# Nanobody mutations against an Hpt domain-containing protein

The target is the Hpt domain-containing protein of Hypnocyclicus thermotrophus.

Target sequence: MVIIMTNEELKKIFLENNNKILNNLDKNNDNYRQAIHKLCSIAMCFDDDIVIDLSIEIAENKENKKLVKEKLDNLNNYIQINYKNY

Starting nanobody, numbered sequentially like the target: QVQLQESGGGLVQPGGSLRLSCAASGSISGARLMGWYRQAPGKQREPVAISVRGGRTGYAEPVKGRFTISRDNAQNKVYLQMNSLKPEDTAVYYCWLDVPGQAPNSWGQGTQVTVSS

In silico complex, binder last:
Amino acid sequence: MVIIMTNEELKKIFLENNNKILNNLDKNNDNYRQAIHKLCSIAMCFDDDIVIDLSIEIAENKENKKLVKEKLDNLNNYIQINYKNY
Amino acid sequence: QVQLQESGGGLVQPGGSLRLSCAASGSISGARLMGWYRQAPGKQREPVAISVRGGRTGYAEPVKGRFTISRDNAQNKVYLQMNSLKPEDTAVYYCWLDVPGQAPNSWGQGTQVTVSS
Repeated sequence: MVIIMTNEELKKIFLENNNKILNNLDKNNDNYRQAIHKLCSIAMCFDDDIVIDLSIEIAENKENKKLVKEKLDNLNNYIQINYKNY
Repeated sequence: QVQLQESGGGLVQPGGSLRLSCAASGSISGARLMGWYRQAPGKQREPVAISVRGGRTGYAEPVKGRFTISRDNAQNKVYLQMNSLKPEDTAVYYCWLDVPGQAPNSWGQGTQVTVSS
């Protein structure tokens, strides 16, 4: 219970990690690999199959930078609309 | 490869309505997620509306109650009905979709919506 974040905190952390992925798309560095690794872990906290499945697909295709960018952009759009502040 | 083509934009007075269409070159019935975003000059892209497989929809706060997203799987089209338009709705509107297991195709060129008295 105490470990569970608010939706607002979870959204912020997820979007920040997604920005790290986007900012490191053209780099083969530890920041990209770490951000991709965190993607699925943070996604599981949403308890939302769309967030989870899309994040897994991104992580499984981390070497396809065009796919990562486009699906991550779509995921960000979904998060911003579907997870609003209350 | 699925291509998306937006249409239906134009110049309209405040309080007016427009219906945007997004034609897909392939089936949209397998899409997990689809939606609209917009970008005004000098501003960041912002999400507008989403449609989830199963029929659930969601809207950004500035457009709730005024805009409605819908889809026609048989014709492979996504729509955005925009009512009670305001000058702040002025932007280029883009549709997008996500199909599991497929790379996203190219986004369309968008359709300009201009709301001005």

All structures and binding effects here are model predictions, and experiments might show something different.

## Round 1: p.Arg32Ser

Binder Arg32, in CDR1, rests against target Ile50 and Leu54 and forms a salt bridge with Glu57, but lies near the target's positive Lys71. What happens with a small, neutral serine?

Result: Predicted binding is greatly reduced, and the starting nanobody remains the working design. No reliable pose emerges. Arginine's reach and salt bridge probably outweigh any repulsion from the lysine.

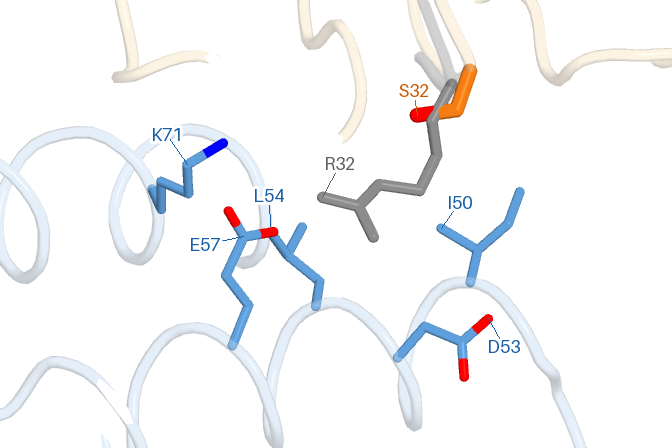
Binder p.Arg32Ser overlaid on the earlier pose, with the old side chain gray, the new one orange and target Ile50, Leu54, Glu57 and Lys71 blue. Each close-up shows one of several predicted models, with close polar atoms joined by dashes; the description keeps to bonds found in a majority of the models.

## Round 2: p.Arg32His/p.Tyr59Ser/p.Trp96Leu/p.Pro100Ile

Besides Arg32, this changes binder Trp96, which lies against target Asn74 and Asn77, and binder Tyr59 and Pro100, which graze target Ile81 and Glu57, respectively. How does the combination fare?

Result: It is a far poorer predicted binder and is dropped. Its placement is uncertain. Losing the arginine could explain this, though the other mutations may contribute.

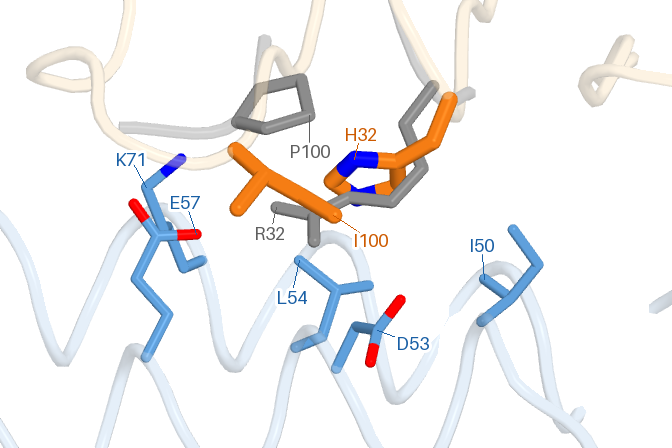
Binder p.Arg32His/p.Pro100Ile with target Ile50, Leu54 and Glu57.

## Round 3: p.Asp98Pro

In CDR3, binder Asp98 touches target Leu54 and pairs with the charge of target Lys71. What does proline do here?

Result: The mutation is predicted to be severely damaging and is discarded. The complex cannot be modelled with confidence. Proline removes the charge and restricts the backbone, and either could be responsible.

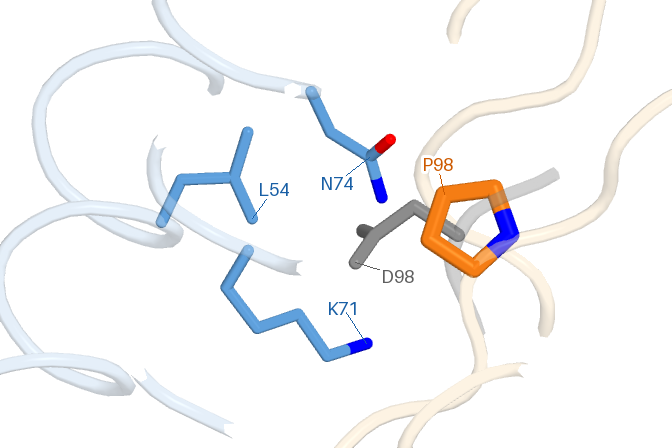
Binder p.Asp98Pro with target Leu54, Lys71 and Asn74.

## Round 4: p.Arg32Pro/p.Leu33Ala

Next to the salt-bridging Arg32, binder Leu33 nestles against target Ile50 and Tyr78. What follows from changing both CDR1 residues?

Result: The variant is predicted to bind much worse, so the working design stands. No dependable pose is found. The lost charge and reduced hydrophobic surface are both plausible causes.

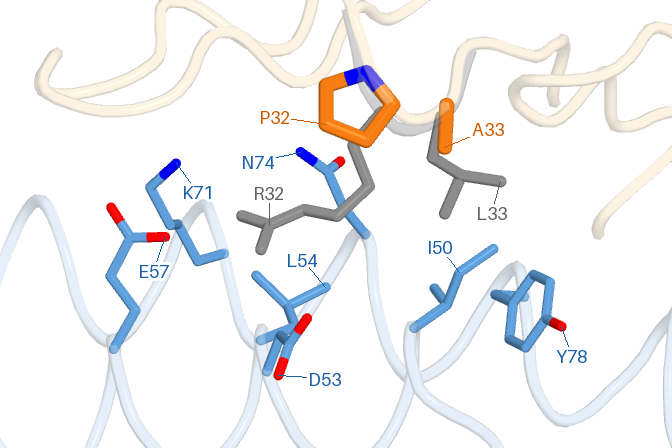
Binder p.Arg32Pro/p.Leu33Ala overlaid on the earlier pose, with target Ile50, Glu57 and Tyr78.

## Round 5: p.Ile50Arg/p.Arg56Ile

The binder's own Ile50, in CDR2, contacts target Tyr78 and Ile81, while binder Arg56 hydrogen-bonds to target Tyr78 and Asn82. What if the two side chains trade places?

Result: Predicted binding is sharply reduced, and the swap is rejected. The pose is unresolved, but putting a charge on a hydrophobic patch while removing a hydrogen-bond donor may mismatch both sites.

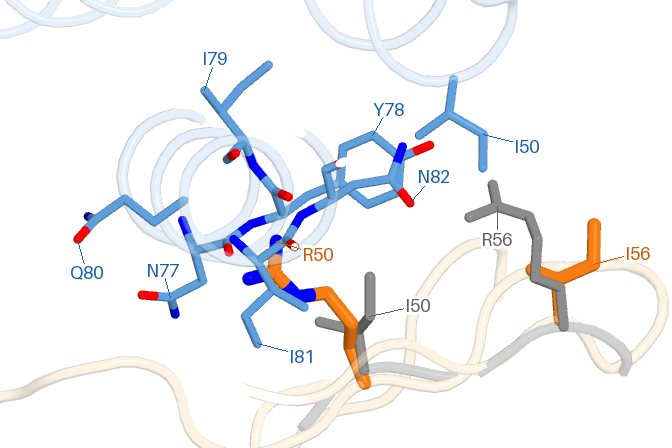
Binder p.Ile50Arg/p.Arg56Ile overlaid on the earlier pose, with target Tyr78, Ile81 and Asn82.

## Round 6: p.Arg32Asn

Binder Arg32 reaches across target Ile50 and Leu54 to Glu57. How does asparagine, with its hydrogen-bonding amide, compare?

Result: This is a much poorer predicted binder and is set aside. It has no well-defined pose. Like serine, asparagine is short and uncharged, suggesting that polarity alone cannot replace arginine.

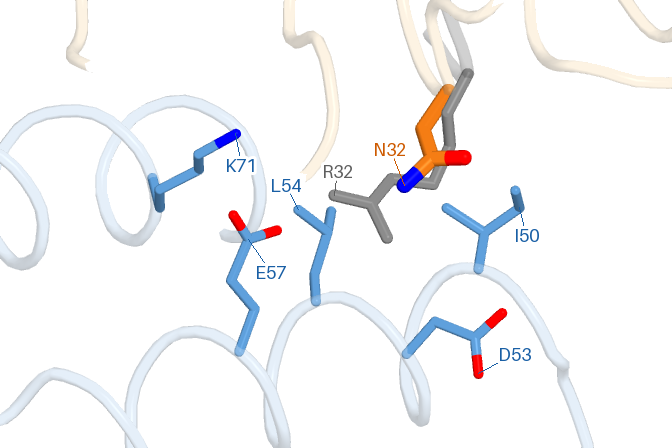
Binder p.Arg32Asn with target Ile50, Leu54 and Glu57.

## Round 7: p.Ile50Lys

Binder Ile50, which leans on target Tyr78 and Ile81, now changes alone. What is the effect of lysine?

Result: The variant is predicted to bind worse and is not kept. Lysine retains those neighbours and adds target Asn77. Contacts shift elsewhere: binder Arg32 gains a salt bridge to target Asp53, but binder Arg56 loses its hydrogen bonds to target Tyr78 and Asn82. A charge probably suits this nonpolar patch poorly and unsettles CDR2.

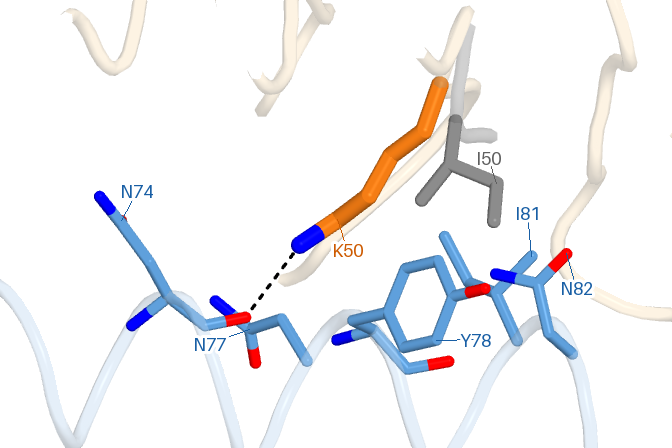
Binder p.Ile50Lys with target Asn77, Tyr78 and Ile81.

## Round 8: p.Leu33Tyr

Binder Leu33 meets target Ile50 and Tyr78. How does a larger, aromatic side chain fare?

Result: Tyrosine is predicted to be highly damaging, so leucine stays. There is no trustworthy pose to inspect, but the rigid ring may be too bulky for the space.

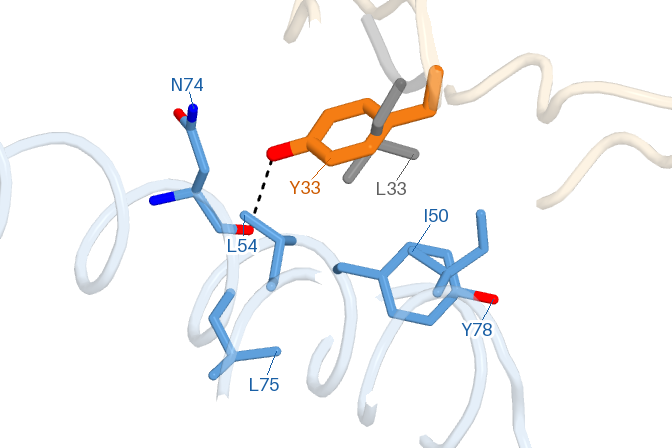
Binder p.Leu33Tyr with target Ile50, Leu54 and Tyr78.

## Round 9: p.Val52Ile/p.Gly58Ala/p.Asp98His/p.Pro100Arg

Binder Val52 touches target Ile50, and binder Asp98 pairs with target Lys71. Binder Gly58 and Pro100 only brush target Ile81 and Glu57, respectively. What does replacing all four do?

Result: Predicted binding is greatly reduced, leaving the working design as it is. The binder cannot be placed reliably. Given round 3, losing the acid at position 98 is a reasonable suspect, though it is not isolated here.

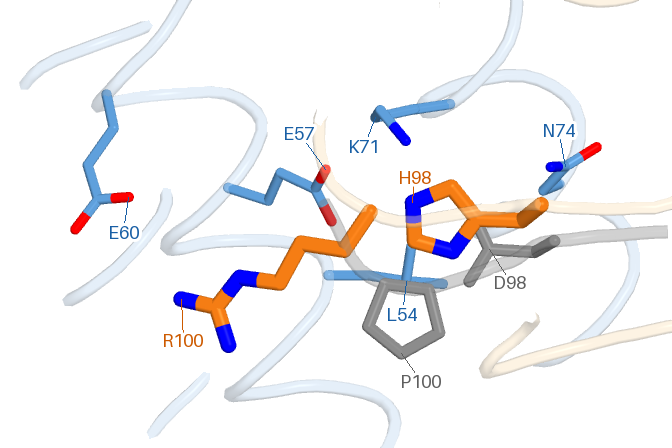
Binder p.Asp98His/p.Pro100Arg with target Leu54, Glu57 and Lys71.

## Round 10: p.Pro100Lys/p.Pro104Thr

Both CDR3 prolines make only glancing contact: binder Pro100 with target Glu57, and binder Pro104 with target Lys66, Glu70 and Asn74. What happens when both are replaced?

Result: The variant is predicted to bind better and becomes the working design. The Thr104 backbone hydrogen-bonds to target Glu70, and binder Asp98 gains a hydrogen bond to target Asn74. Lys100 merely skims target Glu57 and Lys71. Replacing proline frees the backbone and restores its NH group, which may help the loop settle, but neither mutation can take sole credit.

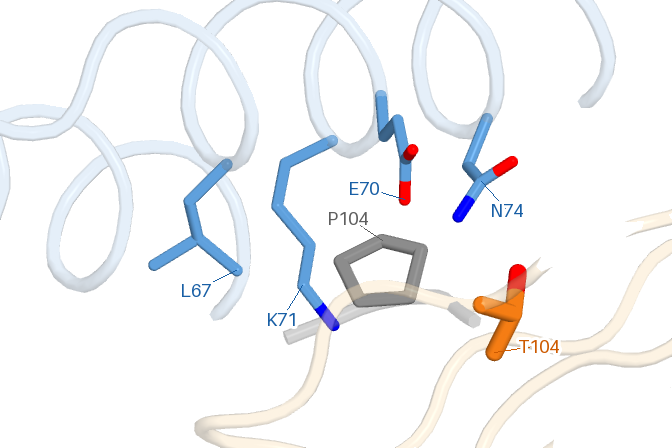
Binder p.Pro104Thr with target Glu70, Lys71 and Asn74.

## Round 11: p.Asp98Glu

Binder Asp98 now forms a salt bridge with target Lys71 and a hydrogen bond with Asn74, close to the target's negative Glu57. What does an extra methylene group do?

Result: Predicted binding is improved, and the mutation is carried forward. Glu98 keeps the salt bridge and still touches target Asn74, without the hydrogen bond. Binder Arg32 gains contact with target Ile50 and pairs with Asp53, while binder Tyr37 hydrogen-bonds to target Asn77. Binder Arg45 loses both a salt bridge to target Asp73 and an unfavourable approach to target Lys69. The longer acid may preserve its pairing while letting the nanobody sit more comfortably.

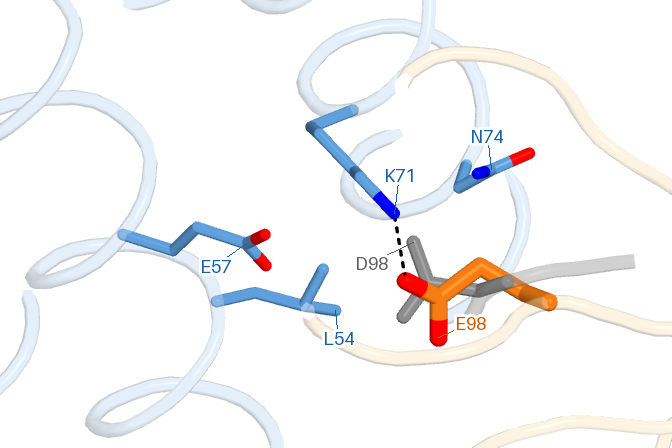
Binder p.Asp98Glu with target Glu57, Lys71 and Asn74.

## Round 12: p.Met34Leu/p.Val52Asn/p.Gly54Tyr/p.Gln102Glu

Binder Met34 and Gly54 have no lasting target contact. Binder Val52 lies against target Ile50 and Tyr78, and binder Gln102 bonds through its backbone to target Lys71. How does this set fare?

Result: It is predicted to be advantageous, and all four mutations enter the working design. Asn52 hydrogen-bonds to target Tyr78, and both Asn52 and Tyr54 touch target Ile50. Binder Ile50 and Arg56 gain hydrogen bonds with target Asn82, while contacts at positions 34 and 102 are unchanged. A closer CDR2 fit is a likely explanation, although individual contributions are unknown.

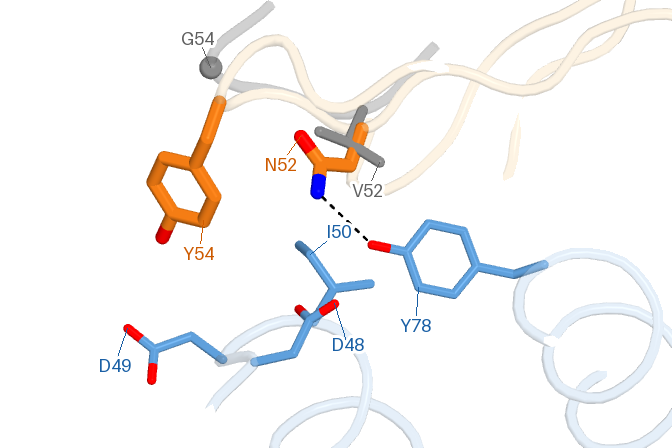
Binder p.Val52Asn/p.Gly54Tyr with target Ile50 and Tyr78.

## Round 13: p.Asn52Gln/p.Glu98Val

Binder Asn52 hydrogen-bonds to target Tyr78, and binder Glu98 pairs with target Lys71. What comes of lengthening the amide and making the acid nonpolar?

Result: The pair gives a far poorer predicted binder and is dropped. No convincing pose is obtained. Every variant lacking an acid at position 98 has fared badly, which points to the salt bridge, though Gln52 may also matter.

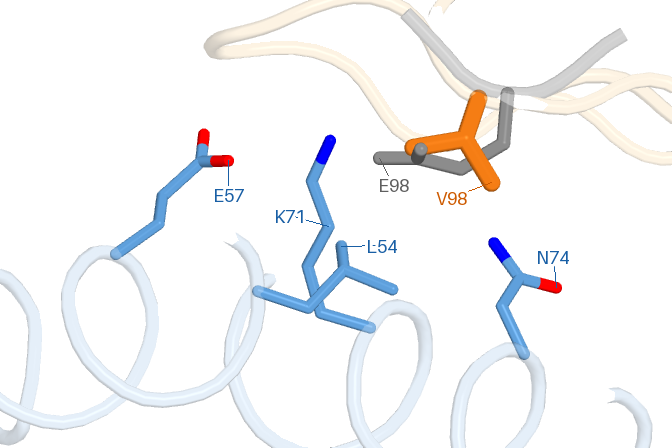
Binder p.Glu98Val with target Leu54, Lys71 and Asn74.

## Round 14: p.Arg56Lys/p.Gly58Arg

Binder Arg56 lies along target Asn82 and Tyr83 and hydrogen-bonds to the Asn82 backbone. The backbone of binder Gly58 also bonds to that asparagine. What do lysine and arginine do here?

Result: Predicted binding is reduced, and neither mutation is kept. Arg58 forms a salt bridge with target Asp48 and contacts target Tyr78 and Ile81. However, Lys56 disengages, and binder positions 50, 56 and 58 lose their hydrogen bonds to target Asn82. The new contacts apparently cannot repay the cost of rearranging this edge.

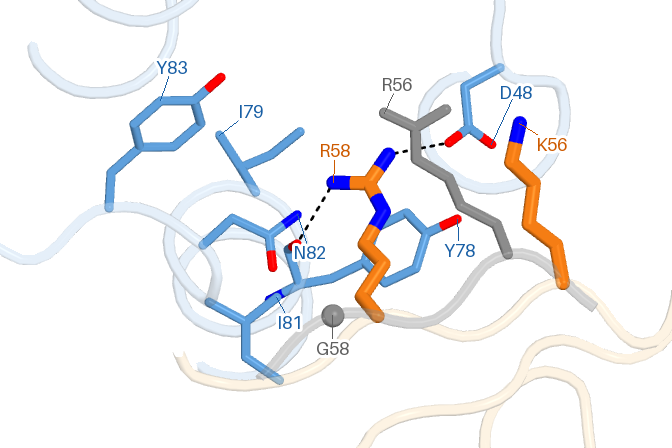
Binder p.Arg56Lys/p.Gly58Arg with target Asp48, Tyr78 and Asn82.

## Round 15: p.Leu33Gly

Binder Leu33 still sits against target Ile50 and Tyr78. What if its side chain is removed?

Result: The variant is predicted to bind far worse and is discarded. Gly33 makes no stable contact, and new salt bridges from binder Arg53 and Arg56 to target Asp53 and Asp48 do not compensate. Taken with the tyrosine result, this suggests a need for a hydrophobic side chain of about leucine's size.

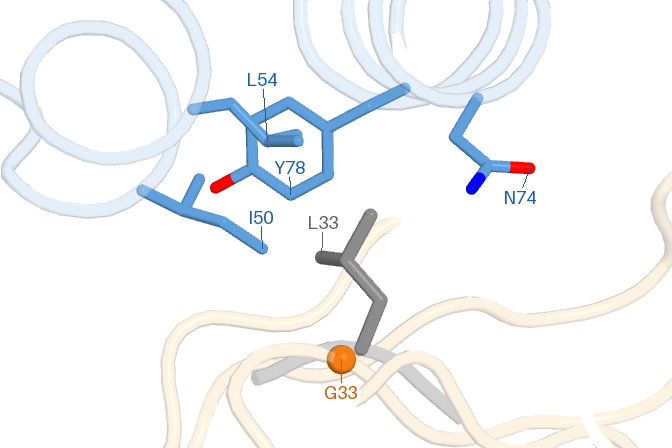
Binder p.Leu33Gly with target Ile50, Leu54 and Tyr78.

## Round 16: p.Asn52Thr/p.Tyr54Gly/p.Lys100Arg/p.Ala103Val

Binder Asn52 and Tyr54 touch target Ile50, with Asn52 also bonding to target Tyr78. Binder Lys100 now pairs with target Asp53, and binder Ala103 meets target Leu67. What is the net effect of changing them?

Result: Predicted binding is essentially unchanged, and the working design is retained. Arg100 forms salt bridges with target Asp53 and Glu60, and Val103 additionally reaches target Lys66. Meanwhile Gly54 loses contact, Thr52 touches target Tyr78 without a hydrogen bond, and some bonds to target Asn82 disappear. Gains in CDR3 may offset losses in CDR2.

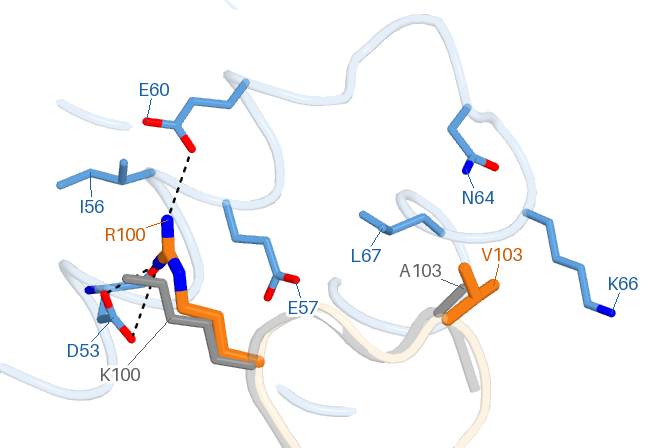
Binder p.Lys100Arg/p.Ala103Val with target Asp53, Glu60, Lys66 and Leu67.

## Round 17: p.Tyr59Ser

Binder Tyr59 now hydrogen-bonds through its backbone to target Lys84. How does serine compare?

Result: The mutation is predicted to be tolerated, with little change, and is not adopted. Ser59 only grazes target Ile81, and binder Gly58 loses its bond to target Asn82, while binder Arg56 gains one to target Tyr83. The ring seems dispensable, perhaps because neighbouring contacts adjust.

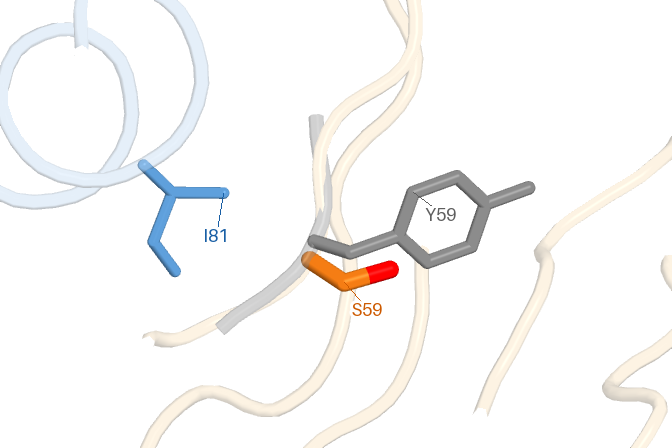
Binder p.Tyr59Ser with target Ile81.

## Round 18: p.Asn52Thr/p.Arg56Lys/p.Glu102Gln/p.Ala103Val

Binder Asn52, Arg56 and Glu102 hydrogen-bond to target Tyr78, Asn82 and Lys71, respectively, and binder Ala103 touches target Leu67. What do these fairly conservative mutations do together?

Result: The variant is predicted to bind about as well, so the working design stays. Thr52 contacts target Ile50 and Tyr78, Lys56 touches target Tyr83, and Val103 adds target Lys66. Gln102 keeps the backbone bond, which needs no particular side chain. Bonds to target Asn82 vanish at little net cost, hinting that the setback in round 14 owes something to Arg58 itself.

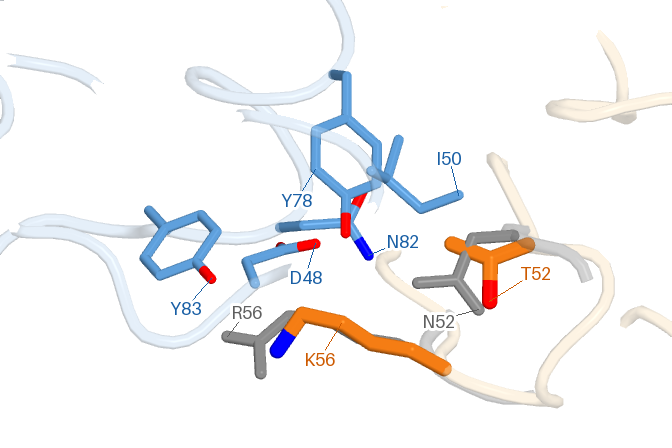
Binder p.Asn52Thr/p.Arg56Lys with target Ile50, Tyr78, Asn82 and Tyr83.

## Round 19: p.Ala103Ser

Binder Ala103 rests on target Leu67. What does adding a hydroxyl group do?

Result: Predicted binding is about the same, and alanine is retained. Ser103 lightly brushes target Asn64, Lys66, Leu67 and Glu70, suggesting that alanine's small hydrophobic contact contributes little.

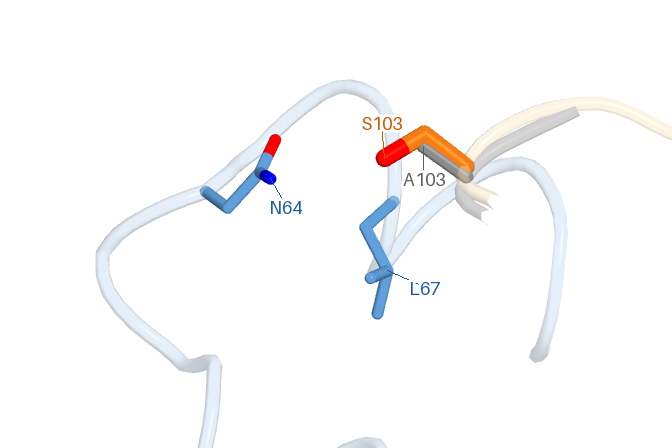
Binder p.Ala103Ser with target Asn64 and Leu67.

## The final design

The best design overall comes from round 12 and is predicted to bind far better than the starting nanobody. It carries p.Met34Leu/p.Val52Asn/p.Gly54Tyr/p.Asp98Glu/p.Pro100Lys/p.Gln102Glu/p.Pro104Thr, and its interface is modelled with confidence.

Final sequence: QVQLQESGGGLVQPGGSLRLSCAASGSISGARLLGWYRQAPGKQREPVAISNRYGRTGYAEPVKGRFTISRDNAQNKVYLQMNSLKPEDTAVYYCWLEVKGEATNSWGQGTQVTVSS

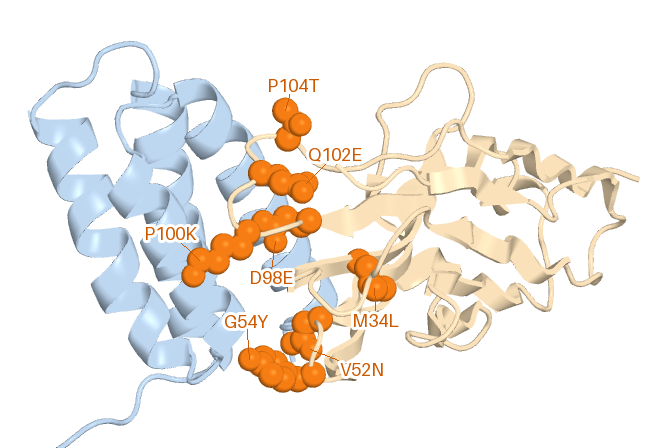
The whole final complex, with the target pale blue, the binder pale orange and side chains that differ from the start as orange spheres.

## What this target wants from a binder

The predictions favor a hydrophobic centre flanked by matched charges. Binder Leu33 and Ile50 cover the patch formed by target Ile50, Tyr78 and Ile81. Binder position 32 calls for a long, positive arginine to reach target Asp53 and Glu57. Binder position 98 calls for an acid facing target Lys71, with glutamate preferred to aspartate.

Around this core, the predictions favor replacing the prolines at binder positions 100 and 104 together, as well as the set of mutations that includes Asn52 and Tyr54. Binder positions 59 and 103 accept serine, and Thr52, Lys56 and Gln102 are tolerated in combination.

On the binder, the predictions argue against short or neutral residues at 32, much smaller or larger ones at 33, a positive charge at 50, loss of the acid at 98 and, less certainly, arginine at 58. In these models, extra salt bridges elsewhere do not make up for a disturbed hydrophobic centre.